Designing an antibody Fv against a GIY-YIG domain-containing protein

The target, a GIY-YIG domain-containing protein or one domain of it, has this sequence: MEEFVVYILYSEKFNKNYTGFTSNLIERFKSHNRLEAKGYTLKFRPWKVIHLEFFNSKSEAMKREKYLKTGIGREFIKDLIQKL

Our starting antibody is: VH: QVQLTESGPGLVAPSQSLSITCTVSGFSVSKYSFHWVRQPPGKGLEWLVVIDRDDEKFYNSALKSRLSISKDNSKSQVFLKMNSLQTDDTAMYYCARGLYMDYWGQGTTLTVSS VL: DIELTQSPATLSVTPGDSVSLSCRASQSVRQFLHWYQQKSHESPRLLIKYAKKLESGIPSRFSGSGSGTDFTLSINSVETEDFGMYFCQQSFDEHQTFGGGTKLEIK

The site is largely helical, running from target K63 to K83, with a strand from H51 to F55 alongside. HC and LC mark the antibody's heavy and light chains, each numbered sequentially, and residues without a chain label belong to the target. Every structure and outcome here is computed, not measured. At each step we compare a variant with the parent, the best design so far.

We begin with HC Y100G and LC F32V, which together are predicted to diminish binding. HC Y100, in CDR-H3, only grazes D79, and glycine gives up even that. In CDR-L1, valine still rests against F76, as phenylalanine did. Both substitutions remove an aromatic ring, which may leave the interface less well filled.

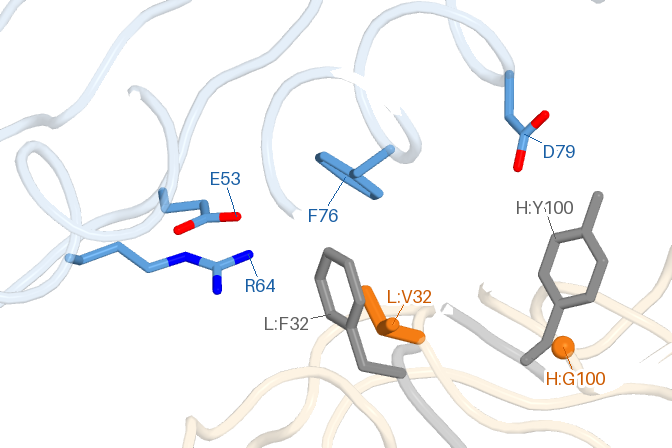
LC F32V and HC Y100G near target E53, R64, F76 and D79, with old side chains gray, new ones orange and target residues blue. The close-ups each come from a single predicted structure, whose polar contacts are dashed; the description keeps to bonds found in a majority of the models.

Next comes HC S30T/F34V, and this variant is expected to be a stronger binder. Neither CDR-H1 position holds a lasting target contact, before or after. Elsewhere, HC R53 settles against G71, while LC S91 loses its backbone hydrogen bond to Y67. The benefit may be indirect, through loop shape. This becomes the parent.

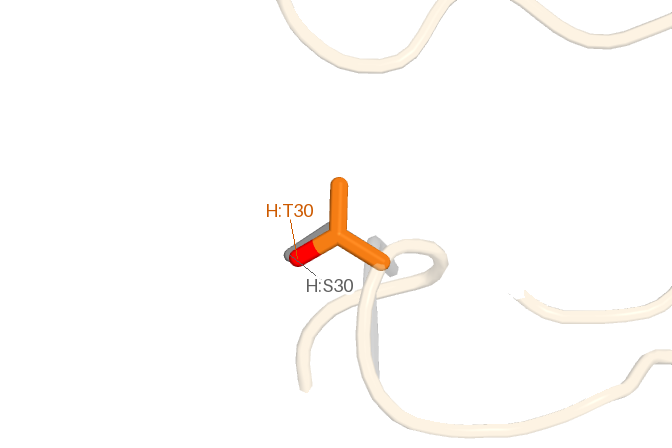
HC S30T, with no target residue near enough to draw.

Combining HC D52K with LC K53Q/D93E is predicted to diminish binding sharply, and no reliable complex emerges. In the parent, HC D52 of CDR-H2 tucks against G71 and I72 and hydrogen bonds to the G71 backbone. A long, positive lysine plausibly fits badly there, although the light chain substitutions, beside K83 and near K63 and Y67, could contribute.

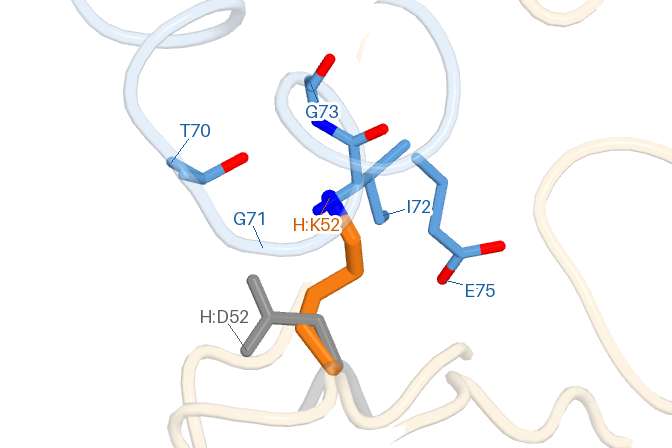
HC D52K, overlaid on the parent's pose, beside target T70, G71, I72 and E75.

With HC F58L alone, we expect a much weaker binder. The parent's CDR-H2 ring lies across Y67, T70 and I72, whereas the leucine variant has no dependable pose. Hydrophobicity alone seems insufficient, and this patch probably needs a broad, flat side chain.

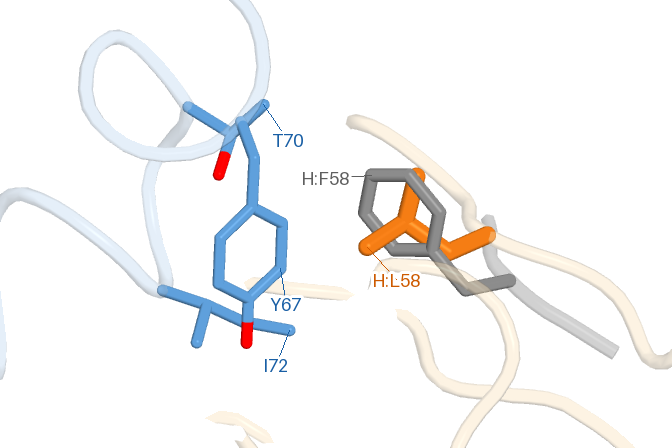
HC F58L with target Y67, T70 and I72.

Now take LC K53E, which is predicted to boost binding. This CDR-L2 lysine sat against K83, positive beside positive. Glutamate keeps the packing and forms a salt bridge, so turning repulsion into attraction is the likely explanation. The LC S91 bond to Y67 also returns. We carry the substitution forward.

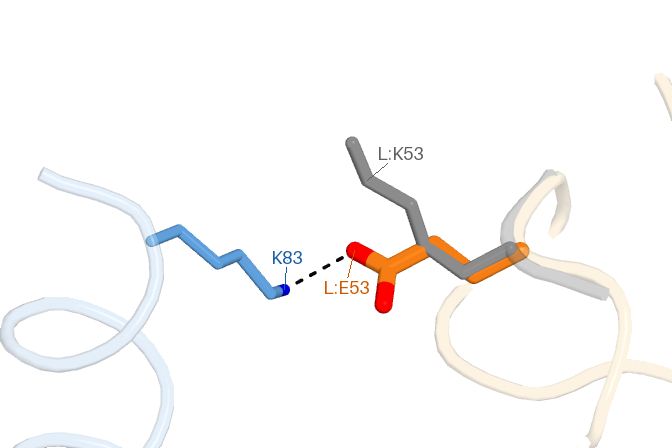
LC K53E beside target K83.

HC D52T/Y100R with LC S91R gives what should be, by prediction, a far weaker binder. HC R100 gains a salt bridge to D79, but threonine at HC 52 keeps only the packing on G71 and I72, without the hydrogen bond. In CDR-L3, LC R91 loses the backbone bond to Y67. The new charge pair evidently cannot rescue the combination.

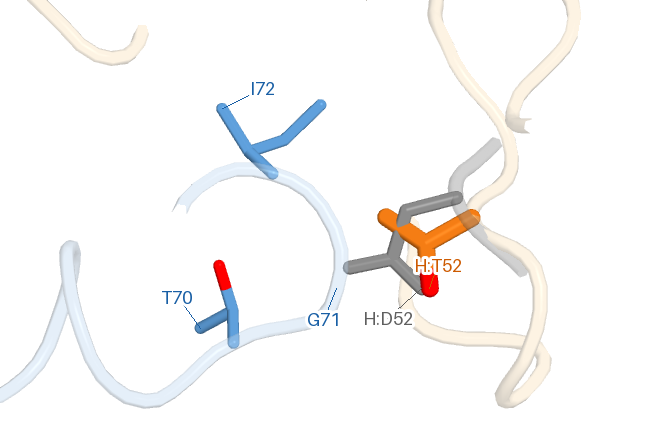
HC D52T against target T70, G71 and I72.

The next step, HC L99I, leaves predicted binding essentially unchanged. Isoleucine preserves this CDR-H3 position's packing on I72 and E75 and its backbone hydrogen bond to E75, but no longer reaches F76. That particular contact appears dispensable. The parent stays.

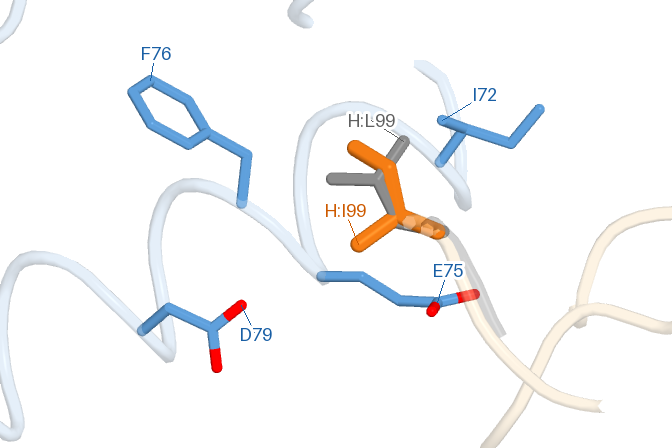
HC L99I among target I72, E75, F76 and D79.

For HC D52I/Y100W with LC E53Q, the expectation is a much weaker binder, with no trustworthy pose. Isoleucine cannot make the aspartate's hydrogen bond to G71, glutamine cannot form the salt bridge to K83, and tryptophan adds bulk near D79. Any of these could be responsible.

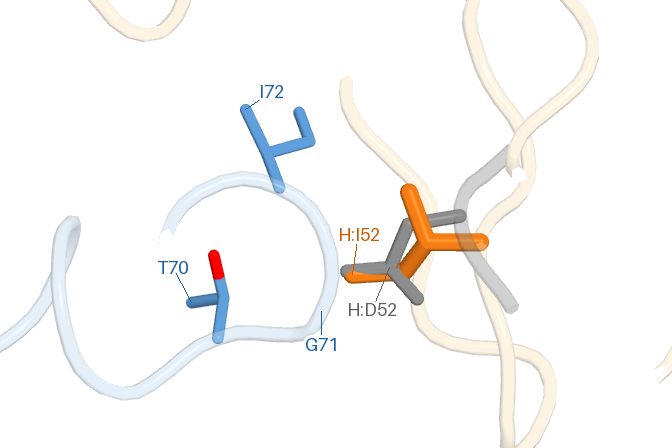
HC D52I next to target T70, G71 and I72.

LC Y50E/F92R is predicted to diminish binding severely. LC Y50, in CDR-L2, packed against F76 and D79 and hydrogen bonded to D79, whereas glutamate merely brushes F76 and would be a poor partner for an acid. In CDR-L3, arginine keeps the backbone bond to R64 but loses the ring's packing on F55 and R64, and puts positive charge near K63. Both substitutions plausibly hurt.

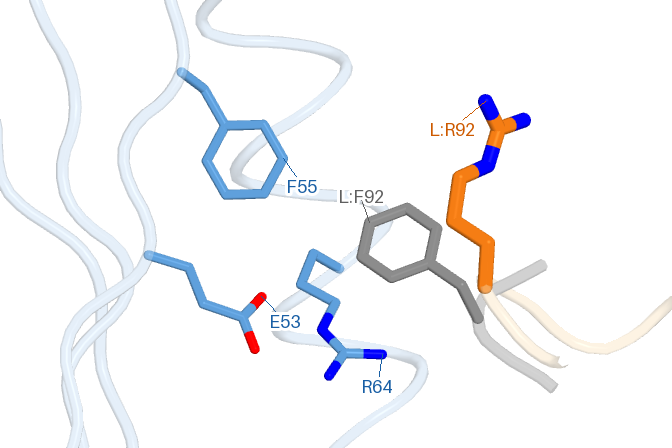
LC F92R with target E53, F55 and R64.

We turn to HC Y32N/F58S, expected to be a far weaker binder. HC 32, in CDR-H1, hardly reaches E75 with either side chain. Serine at HC 58 abandons T70 and I72 and only skims Y67, and HC L99 loses its bond to E75. Given the leucine result, the missing ring is the likelier cause.

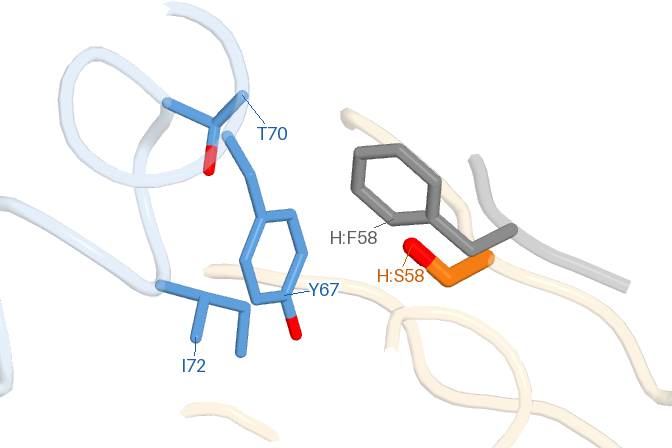
HC F58S facing target Y67, T70 and I72.

Then we have HC R53Q/L99I/Y100T, a combination predicted to boost binding. HC R53, in CDR-H2, pressed against the similarly charged R74. Glutamine instead packs on G71 and hydrogen bonds to its backbone and to E75. HC I99 behaves as it did alone, and threonine, like tyrosine, scarcely meets D79. Glutamine is the likeliest source of the gain, though it is not tested separately. All three substitutions enter the parent.

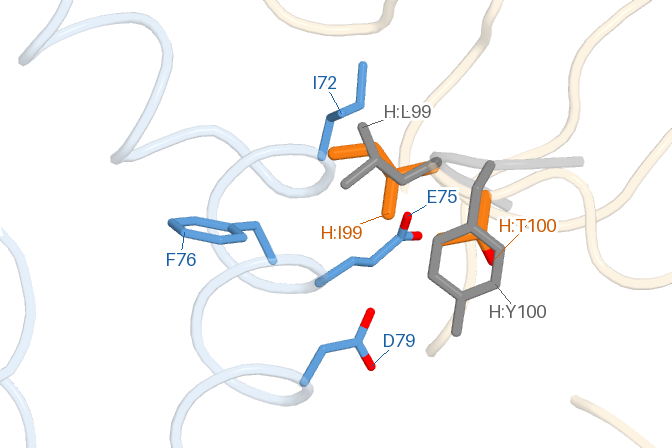
HC L99I and Y100T near target I72, E75, F76 and D79.

LC S91Y/F92Y/E94V, all in CDR-L3, yields a variant expected to bind more weakly. LC Y91 reaches F76 and hydrogen bonds to D79, but gives up the backbone bond to Y67. LC Y92 packs on E53 and F76 instead of R64, while LC V94 stays against Y67. In CDR-L1, LC R30 loses its hold on E53 and F54, and LC F32 leaves R64. The added bulk may displace useful contacts.

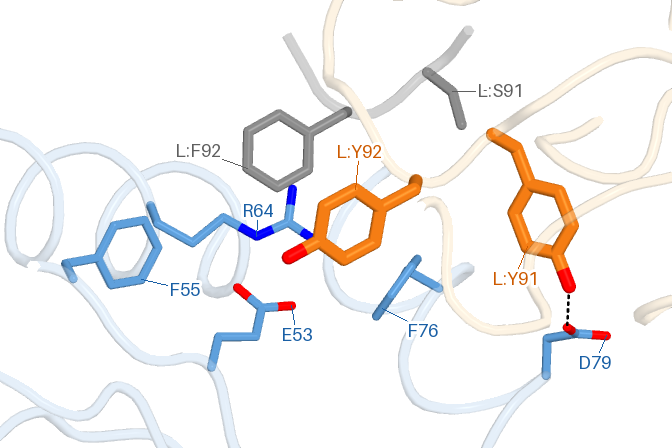
LC S91Y and F92Y among target E53, F55, R64, F76 and D79.

On its own, LC F32L is predicted to diminish binding. In this parent, phenylalanine touches both R64 and F76, but leucine reaches only F76. As with valine earlier, a smaller aliphatic side chain seems a poor substitute for the ring.

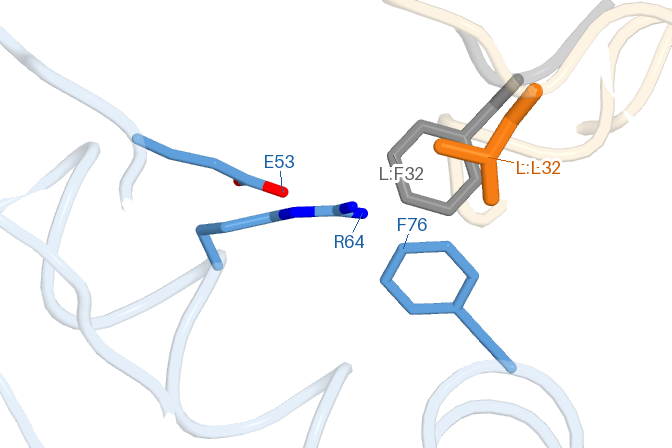
LC F32L with target E53, R64 and F76.

HC D52E/D54G is expected to produce a much weaker binder. The longer glutamate hydrogen bonds to T70 and the backbones of G71 and I72, yet HC V50 and HC F58 both lose their packing on I72. Glycine also removes the salt bridge from HC 54 to R74. Extra hydrogen bonds apparently do not repay these losses.

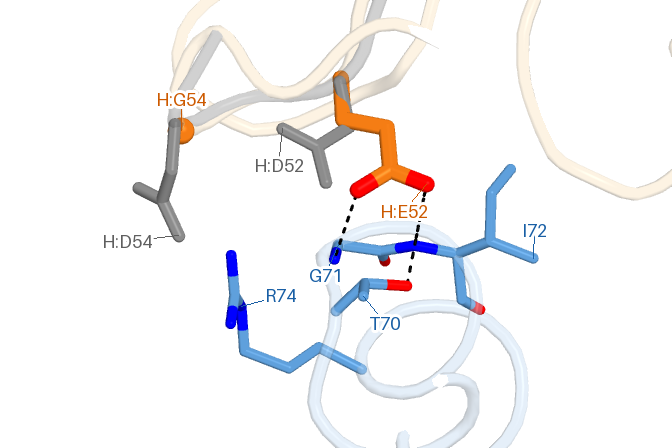
HC D52E and D54G beside target T70, G71, I72 and R74.

LC F92Y by itself makes no appreciable difference to predicted binding. Tyrosine keeps both the packing on R64 and the backbone bond to it. This suggests that the earlier CDR-L3 setback involved LC S91Y or E94V, perhaps in combination with this tyrosine. We keep the parent.

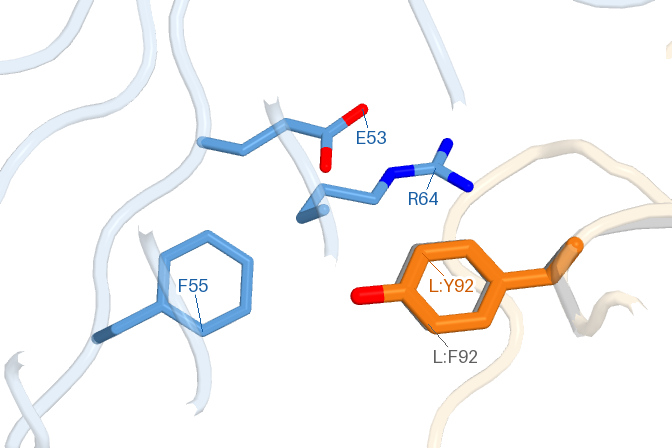
LC F92Y near target E53, F55 and R64.

The best design overall carries HC S30T/F34V/R53Q/L99I/Y100T and LC K53E. It has a confidently modelled interface and is expected to be a far stronger binder than the start. Its sequence is: VH: QVQLTESGPGLVAPSQSLSITCTVSGFSVTKYSVHWVRQPPGKGLEWLVVIDQDDEKFYNSALKSRLSISKDNSKSQVFLKMNSLQTDDTAMYYCARGITMDYWGQGTTLTVSS VL: DIELTQSPATLSVTPGDSVSLSCRASQSVRQFLHWYQQKSHESPRLLIKYAKELESGIPSRFSGSGSGTDFTLSINSVETEDFGMYFCQQSFDEHQTFGGGTKLEIK

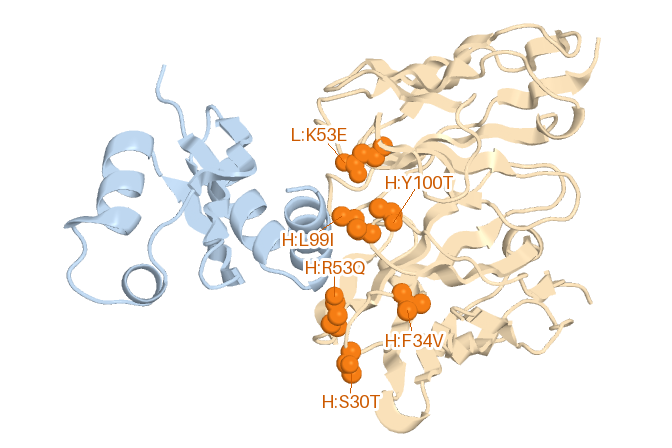
The whole final complex, with the target pale blue, the antibody pale orange and side chains that differ from the start as orange spheres.

So what does this target want? The predictions favor aromatic rings at HC 58, over Y67, T70 and I72, and at LC 32, against R64 and F76. They favor an acid at LC 53 opposite K83, and probably neutral, polar glutamine at HC 53 for G71 and E75. HC 99 accepts leucine or isoleucine against I72, and LC 92 accepts phenylalanine or tyrosine against R64.

They also favor keeping the short aspartate at HC 52 by G71, aspartate at HC 54 for R74, tyrosine at LC 50 for F76 and D79, and a small serine at LC 91, although these are only ever changed alongside other positions. Avoid positive charge beside K63, R74 and K83, avoid shrinking the rings at HC 58 and LC 32, and be wary of larger side chains that gain contacts at their neighbors' expense.